The target is RHO guanyl-nucleotide exchange factor 3, from Pentapetalae.

Target sequence: MILHLIMFAATVFGQNLRLEPLETEKRALWKREMNCLLSVCDYIVEFIPRCQNLSNGATVEVMESRPRADIYINLPALRKLDSMLMEALDSFQNTEFWYAEEGSLSMKSARSSTGSFRKVIVQRKEEKWWLPVPLVPSEGLSDKARKQLKNKRESTNQIHKAAMAINSSILSEMEIPDSYMTTLPKCGKSSVGDSIYRYMSGSGRFFPEQLLDCLNISSEHEAVQLADRVEASMYTWRRKSCLSNSKNSWNMVKDLMSTTERTDKNYVMAERAETLLFCLKQRYPELSQTSLDICKIQYNKDVGKAVLESYSRVLEGLAFNIVAWIDDVLYVDKTMRGSE

Starting minibinder: SEREEFAEAVEELIEELQELVERVKGDNYRAYQAALDFLRAAWLIRPIFEAYGKPEKIFKKAKESFEFLKKKVKKLKKKVKEYEEWRRRRRRRR

Here is the predicted structure of the unmutated complex.
């Protein structure tokens, strides 16, 4: 079996994708590259002892191989999500929407966005400059087309959630590298910052969604930076909590005298940080992986987990992009119809 | 050796990608995600090559995969330059 070593993610800049069926060559490349990557998993087995009874009543232990459990469970699920995403793309034939010519908007410096374009062109946010610009009829999409788009959006969003859950599960099973642990701050307060710390340390119930509402997070970069700081504080507080629970030594008594109340507080703060991190990821599902996740991937030596992480992440990204492309079309449609 | 040269080339691409990630972080979120995707792909080469890279056929395939990745990184760098020019023009409009 020829082993392919390519991990290839479809990039926004490299594919110029639209809501349309993939070209035959691009589909064949996708299938070829993914099948080659996944063929590595055929060599990932575990050996388990089995007892075999001999005719004389004795037993012997033999070693049998079987597919590794994480691969056996996750790979079929990911292949199904892949197929469902390909079917979703194929369903965008003969649509009522189309796309502006590539490059025409950028060639005119976006300043002339109303001149050579149909009246339906809506100014894009800078973070979406790389997407093709969708166009709809001057009276908007038909009710049938709009309903079909909304249905496809929901089904693709479920695929996105499923891929994200698999990716998160795989990452949770990866070891935390020593290089990450040595970079943790000495105090969780310093990482999360004074204002967030003050809210988290309050004596009442913790309401992470209210905290997020009060924070003025204006970009994905700010959200990722906050996620990184919260995650670092979480592990700092967990480390301190575990230390205070572990020993009855004379040295431990000295540490307990200085940290006894903070040990209980460290456990509570770690749990609140975990809850806040979860709420952040739910509120901003487009977030890139955290510094810890990236560090896990960088130092991971398990080929099976690397393949499963990579495949699930590629499918997650594709599903998210399809949802975003549908949302772009629906936004332009709503603008052309006016408020309803 | 040839395998040592390949391993060095992979590490050079990783360093190039790490620099690109830092260049676009905070400025171009989609380019940041794409650069991270390529960096993680380059990091994937390490464990696969270490585990399966001894046969000559597998080593040859690893080199082919690496050259493909290099081509994608080159294209991403071009797109980053195009975005930076586009953004400078748009700022002048304001």
């Amino acid at each position: 079996m020829i082993l392919h070593l390519i991990m290839f993610a479809a990039t926004v800049f490299g594919q110029n994708l639209r809501l349309e069926p993939l070209e035959t060559e691009k589909r064949a490349l996708w299938k070829r590259e993914m099948n080659c990557l996944l063929s590595v998993c055929d060599y990932i087995v575990e050996f388990i002892p089995r007892c075999q009874n001999l005719s004389n009543g004795a037993t012997v232990e033999v070693m049998e191989s079987r597919p590794r459990a994480d691969i056996y469970i996750n790979l079929p699920a990911l292949r199904k999500l892949d197929s469902m995403l390909m079917e979703a793309l194929d369903s965008f034939q003969n649509t009522e929407f189309w796309y502006a010519e590539e490059g025409s908007l950028s060639m005119k410096s976006a300043r002339s966005s109303t001149g050579s374009f149909r009246k339906v062109i809506v100014q894009r946010k800078e973070e979406k400059w790389w997407l093709p610009v969708p166009l709809v009829p001057s009276e908007g999409l038909s009710d049938k087309a709009r309903k079909q788009l909304k249905n496809k959006r929901e089904s693709t969003n479920q695929i996105h959630k499923a891929a994200m859950a698999i990716n998160s599960s795989i990452l949770s099973e990866m070891e935390i590298p020593d290089s990450y642990m040595t970079t943790l701050p000495k105090c969780g307060k310093s990482s999360v910052g004074d204002s967030i710390y003050r809210y988290m340390s309050g004596s009442g119930r913790f309401f992470p969604e209210q905290l997020l509402d009060c924070l003025n997070i204006s970009s994905e970069h700010e959200a990722v930076q906050l996620a990184d700081r919260v995650e670092a504080s979480m592990y700092t507080w967990r480390r301190k909590s575990c230390l205070s629970n572990s020993k009855n030594s004379w040295n431990m008594v000295k540490d307990l005298m200085s940290t006894t109340e903070r040990t209980d507080k460290n456990y509570v703060m770690a749990e609140r940080a975990e809850t806040l991190l979860f709420c952040l990821k739910q509120r901003y599902p487009e977030l890139s992986q955290t510094s810890l996740d990236i560090c896990k991937i960088q130092y991971n030596k398990d080929v099976g987990k690397a393949v499963l992480e990579s495949y699930s992440r590629v499918l997650e990204g594709l599903a998210f992009n399809i949802v975003a492309w549908i949302d772009d079309v629906l936004y332009v449609d709503k603008t052309m119809r006016g408020s309803e | 050796s040839e395998r040592e040269e390949f391993a060095e080339a992979v590490e050079e691409l990783i360093e190039e990608l790490q620099e690109l990630v830092e260049r676009v972080k905070g400025d171009n979120y989609r380019a940041y995600q794409a650069a991270l995707d390529f960096l993680r792909a380059a990091w994937l080469i390490r464990p696969i090559f270490e585990a399966y890279g001894k046969p000559e056929k597998i080593f040859k395939k690893a080199k082919e995969s690496f050259e493909f990745l290099k081509k994608k990184v080159k294209k991403l760098k071009k797109k980053v330059k195009e975005y930076e020019e586009w953004r400078r023009r748009r700022r002048r409009r304001r």

All structures and substitution effects described here are computed predictions, not measurements.

## Variant 1: Tyr52Val + Leu76Ile

Carrying Tyr52Val + Leu76Ile, the modelled complex appears far less stable than the starting one. Binder Tyr52 originally rests against target Val40 and Tyr43, while Leu76 has no consistent partner. The variant cannot be placed reliably on the target. Valine may be too short to replace the ring, though either change could be responsible. The starting design remains the current lead.

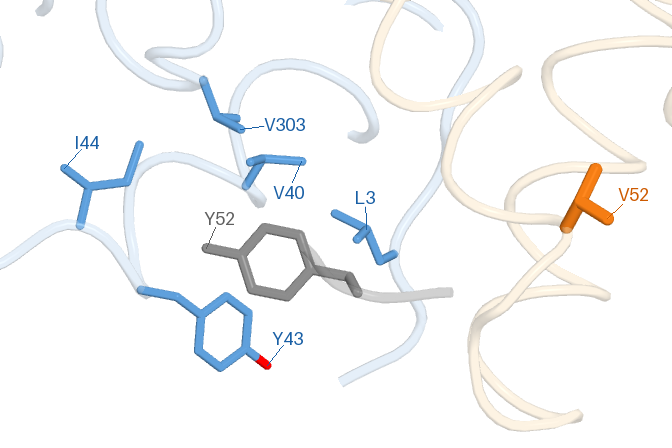
Tyr52Val, overlaid on the earlier pose near target Val40 and Tyr43, with the old side chain gray, the new one orange and target residues blue. Throughout, dashed lines are the polar contacts of just the one model drawn; the description keeps to bonds found in a majority of the models.

## Variant 2: Arg30Trp + Ile48Ser

The Arg30Trp + Ile48Ser mutant is expected to bind far less avidly than the current lead. In the lead, Arg30 lies against target Trp130 and hydrogen-bonds to Asn321, while binder Ile48 touches target Leu3. No convincing binding mode emerges, perhaps because tryptophan crowds its site or serine gives up a hydrophobic contact. Both are dropped.

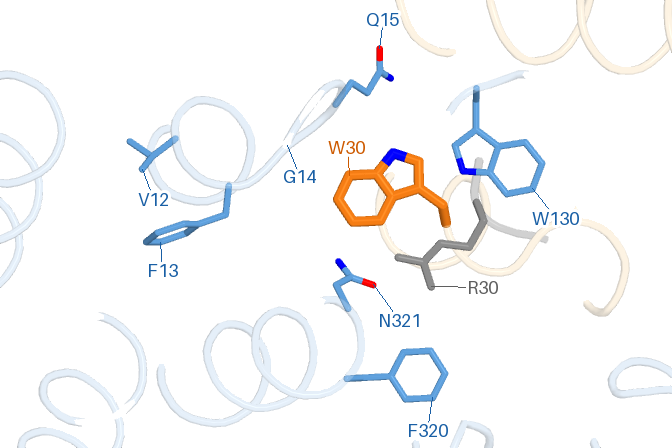
Arg30Trp near target Phe13, Trp130 and Asn321.

## Variant 3: Arg30His + Arg40Leu

Against the target, Arg30His + Arg40Leu is predicted to perform better, and it becomes the current lead. His30 trades target Trp130 and Asn321 for Glu127 and Lys128.

Further along the binder's second helix, Arg40 hydrogen-bonds to target Gln289 but sits close to another positive charge, target Arg313. Leu40 gives up that bond and nestles against Gln289, Ile297 and Arg313. Removing the repulsion plausibly helps, although the two substitutions are not tested apart.

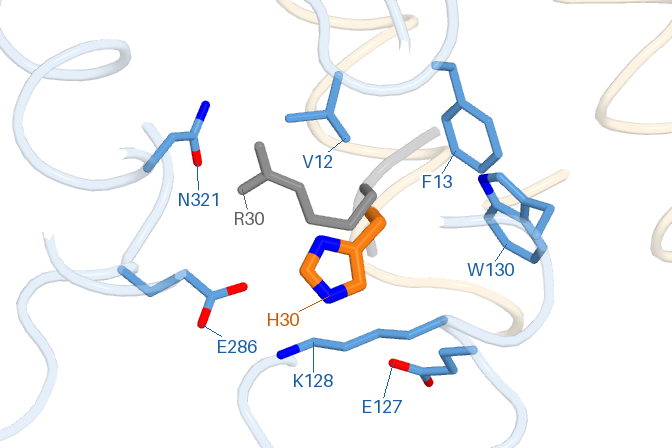
Arg30His among target Glu127, Lys128, Trp130 and Asn321.

## Variant 4: Gly26Ser + Trp43Thr

After Gly26Ser + Trp43Thr, predicted binding is looser, so the lead stands. Gly26, in a binder loop, makes a backbone hydrogen bond to target His221, which serine only grazes. Binder Trp43 spans target Ile294 and Gln298, whereas the smaller threonine reaches only Gln298. Either loss could explain the decline.

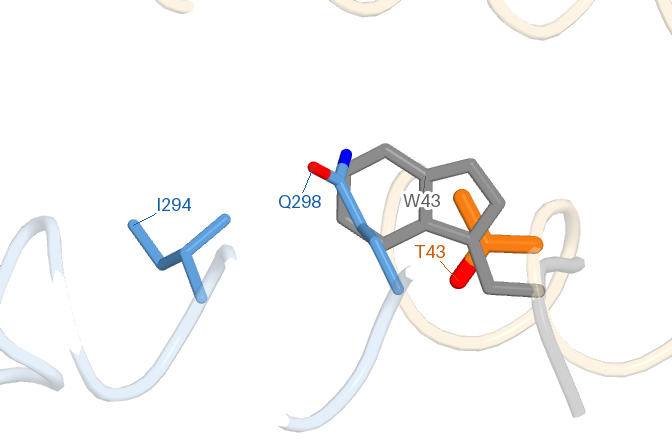
Trp43Thr beside target Ile294 and Gln298.

## Variant 5: Ala31Tyr + Lys79Tyr

With Ala31Tyr + Lys79Tyr, the computed complex looks much less stable than the current lead's. Both original residues touch target Phe13, and binder Lys79 forms a salt bridge with target Glu102. The variant finds no dependable placement and is discarded. Two bulky rings may overfill this space, and tyrosine cannot supply lysine's charge.

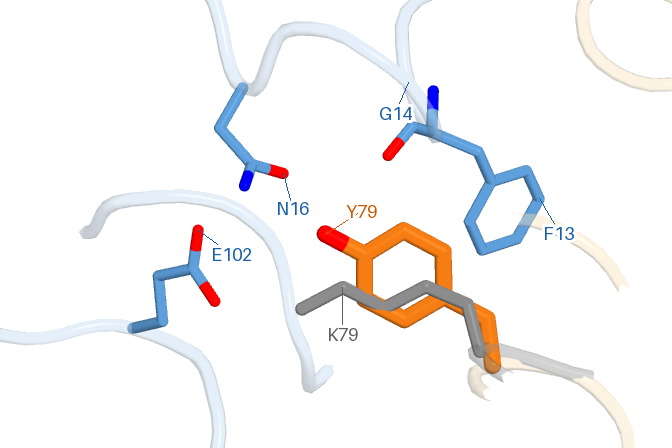
Lys79Tyr, overlaid on the earlier pose near target Phe13 and Glu102.

## Variant 6: Trp43Tyr + Pro47Glu

The Trp43Tyr + Pro47Glu mutant is predicted to bind more avidly, and it takes over as the current lead. Tyr43 exchanges target Ile294 for Ile297 and stays against Gln298, adding a hydrogen bond to it.

Where binder Pro47 touches only target Lys301, Glu47 also hydrogen-bonds to Asn300 and to the backbone of Asp302 and Val303. A carboxylate is a good acceptor for such amide groups, which may be why it suits this loop. Nearby, binder Glu50 gains a salt bridge with target Lys301. Both substitutions may contribute.

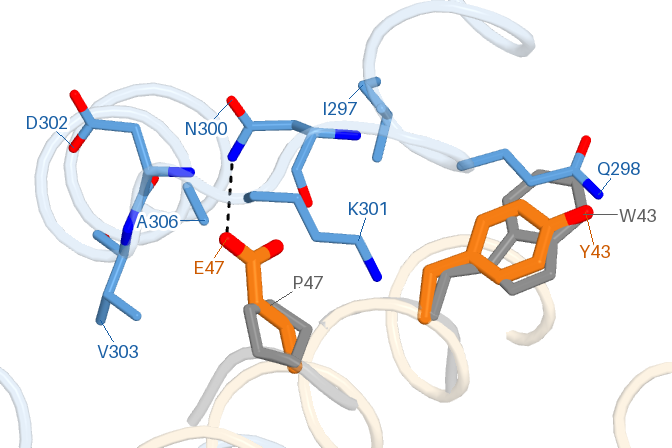
Trp43Tyr + Pro47Glu beside target Ile297, Gln298 and Asn300 through Val303.

## Variant 7: Ala41Asp + Lys61Phe

The Ala41Asp + Lys61Phe variant performs far worse in prediction and is set aside. In the lead, Ala41 sits against target Ile6, while Lys61 makes no lasting contact. The new arrangement is too uncertain to interpret, but pressing a charged aspartate against a hydrophobic side chain is a plausible cost.

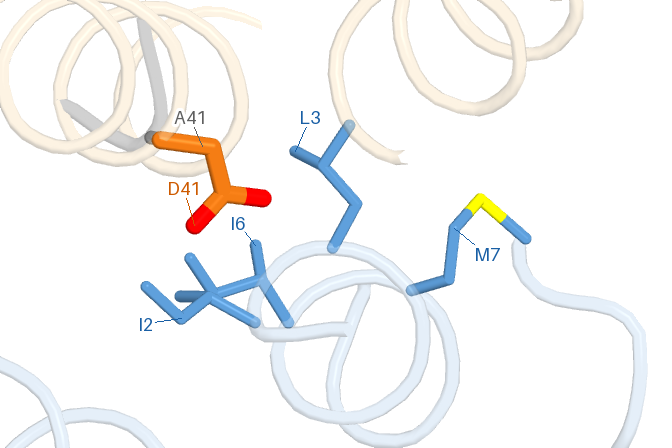
Ala41Asp, overlaid on the earlier pose near target Leu3, Ile6 and Met7.

## Variant 8: Leu36Ala + Leu76Asn

After Leu36Ala + Leu76Asn, the binder is expected to hold on far more loosely. The lead's Leu36 meets target Ile294, and its Leu76 now touches target Phe13. Shrinking one leucine and making the other polar probably removes useful hydrophobic packing, though there is no trustworthy complex to inspect. Neither change is kept.

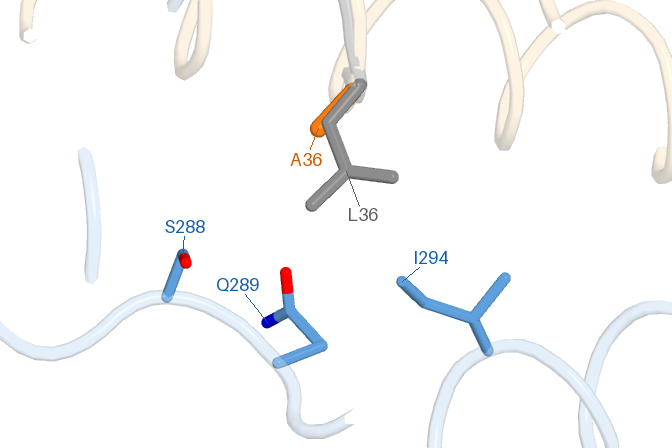
Leu36Ala, overlaid on the earlier pose near target Ser288, Gln289 and Ile294.

## Variant 9: Tyr32Arg + Tyr52Ile

Carrying Tyr32Arg + Tyr52Ile, the modelled complex appears far less stable, and the lead is unchanged. Binder Tyr32 only brushes target Ser288, Gln289 and Ile294, while binder Tyr52 rests on target Val40 and Val303. The variant has no well-defined docking position. As with valine earlier, a branched aliphatic residue may be a poor replacement for Tyr52, but a second substitution clouds both cases.

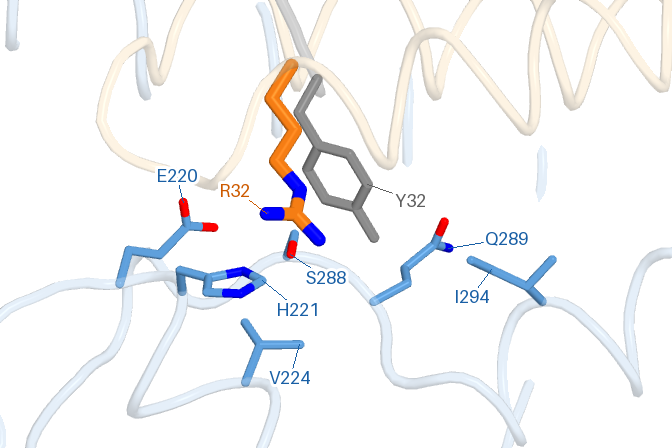
Tyr32Arg near target Ser288, Gln289 and Ile294.

## Variant 10: Tyr43Lys + Glu47Tyr

The Tyr43Lys + Glu47Tyr mutant should, by prediction, bind far less avidly than the current lead. It removes both the ring lying on target Ile297 and Gln298 and the carboxylate that engages the target from Asn300 to Val303. Those losses are a reasonable explanation, although the new contacts cannot be established. The lead keeps Tyr43 and Glu47.

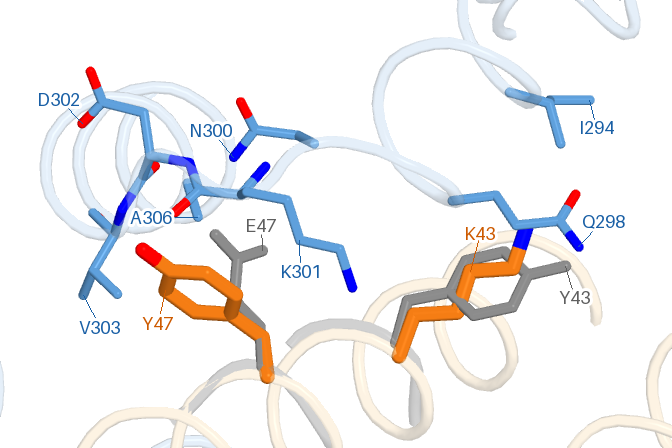
Tyr43Lys + Glu47Tyr, overlaid on the earlier pose near target Gln298, Asn300 and Lys301.

## Variant 11: Tyr29Ile + Gln33Asn

Against the target, Tyr29Ile + Gln33Asn is computed to perform far worse and is not retained. Binder Tyr29 covers target Glu220, His221 and Val224 while hydrogen-bonding to Ser288 and the backbone of Glu286 and Ser288. Isoleucine, with neither ring nor hydroxyl, keeps only the Glu220 contact.

Binder Asn33, one carbon shorter than glutamine, loses its own bond to the target's Glu286 backbone. Binder Asn28 and His30 also let go of the target loop around Glu127, suggesting that the disruption spreads.

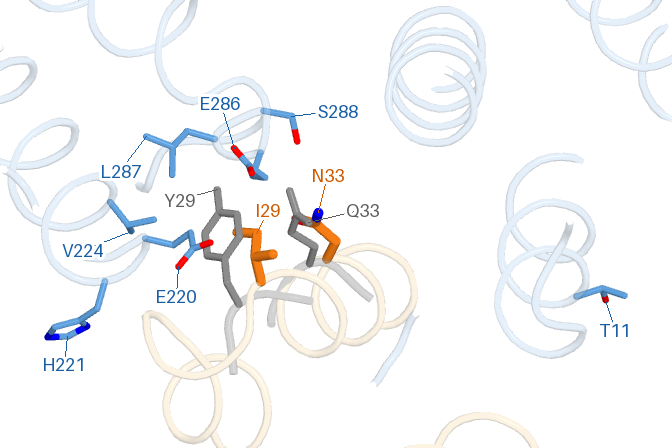
Tyr29Ile + Gln33Asn among target Glu220, His221, Val224, Glu286 and Ser288.

## Variant 12: Glu47Trp + Leu69Lys

After Glu47Trp + Leu69Lys, modelled binding is much looser, so the lead stays. Trp47 still touches target Lys301 and Val303 and bonds to the Asn300 backbone, but glutamate's bonds to the Asp302 and Val303 backbone disappear. The binder shifts, and its Arg46 and Glu50 lose their links to target Gln298 and Lys301. Lys69 gains a salt bridge with target Glu33, where leucine has no regular partner, but this apparently cannot compensate.

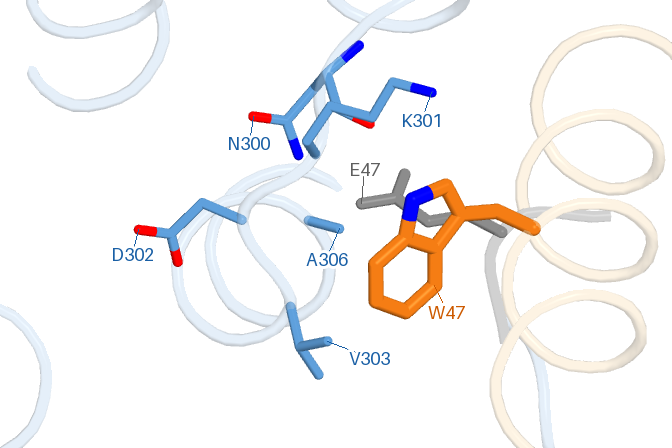
Glu47Trp beside target Asn300, Lys301, Asp302 and Val303.

## Variant 13: Gln33Lys + Pro55Asn

With Gln33Lys + Pro55Asn, the predicted complex appears more stable, making this the current lead. Lys33 preserves glutamine's hydrogen bond to the target's Glu286 backbone, presumably having the reach that asparagine lacks. Binder position 55, in a loop, has no persistent target contact before or after.

Elsewhere, binder Glu82 meets target Trp129, and binder Tyr29 gains a backbone hydrogen bond to target His221 while losing a bond to Ser288. These small changes do not clearly explain the gain.

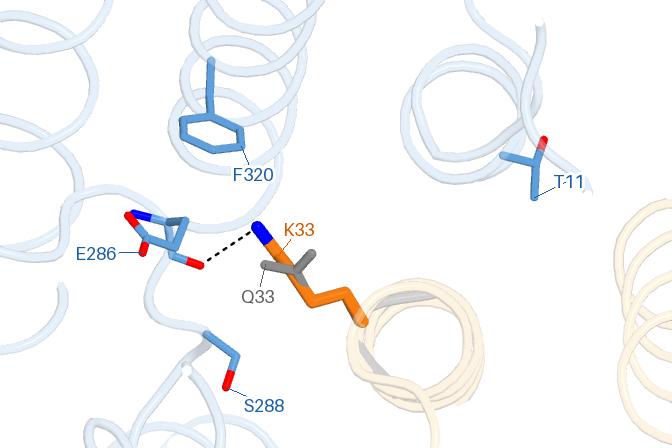
Gln33Lys near target Glu286 and Ser288.

## Variant 14: Leu40Val + Glu64Asp

The Leu40Val + Glu64Asp mutant is expected to bind far less avidly and is dropped. Val40 retains target Ile297 and Arg313 but no longer reaches Gln289, and binder Asp64 loses glutamate's faint contact with target His4. Binder Glu47 also loses part of its hold on target Asn300 and Asp302. Leucine's extra length may help seat the helix, though its effect is not isolated.

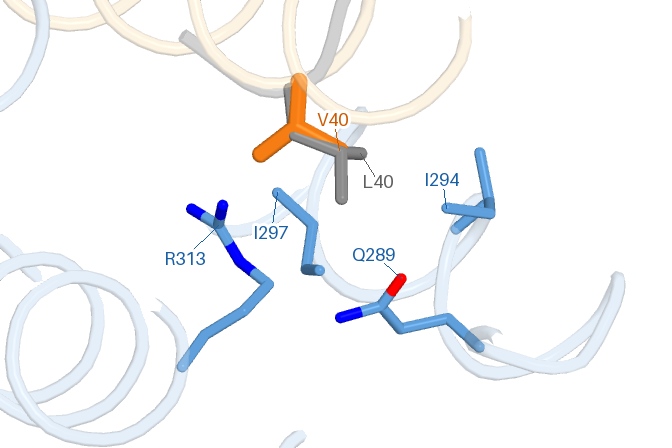
Leu40Val among target Gln289, Ile297 and Arg313.

## What this target wants

The best design is variant 13, which carries Arg30His + Gln33Lys + Arg40Leu + Trp43Tyr + Pro47Glu + Pro55Asn and is predicted to bind far better than the start.

Final sequence: SEREEFAEAVEELIEELQELVERVKGDNYHAYKAALDFLLAAYLIREIFEAYGKNEKIFKKAKESFEFLKKKVKKLKKKVKEYEEWRRRRRRRR

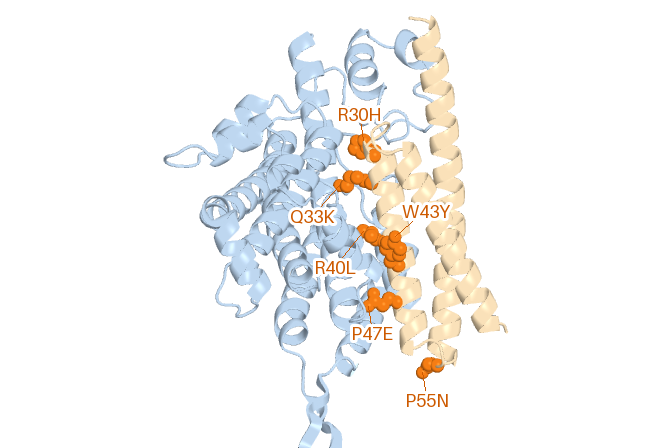
The final complex, with the target pale blue, the binder pale orange and side chains that differ from the start as orange spheres.

The predictions favor an interface carried by the binder's second helix, with Glu82, Tyr83 and Trp86 of the third helix gathered at target Trp129. Because substitutions come in pairs, each positional preference is an inference.

At one end of the second helix, the favored pattern is tyrosine at 29 for packing and hydrogen bonds, histidine at 30, and a hydrogen-bond donor at 33 long enough to reach target Glu286. In the middle, it is leucine at 36 against target Ile294, leucine at 40 beside target Arg313, and an aromatic ring at 43 against target Gln298. At the far end, it is glutamate at 47 for the target's Asn300 loop, and tyrosine at 52.

The predictions argue against shortening the side chains at 29, 33, 36, 40 or 52, putting a positive charge beside target Arg313, or replacing Glu47 with an aromatic residue. They also discourage bulky rings at binder positions 31 and 79, and polar replacements at 41, 48 and 76.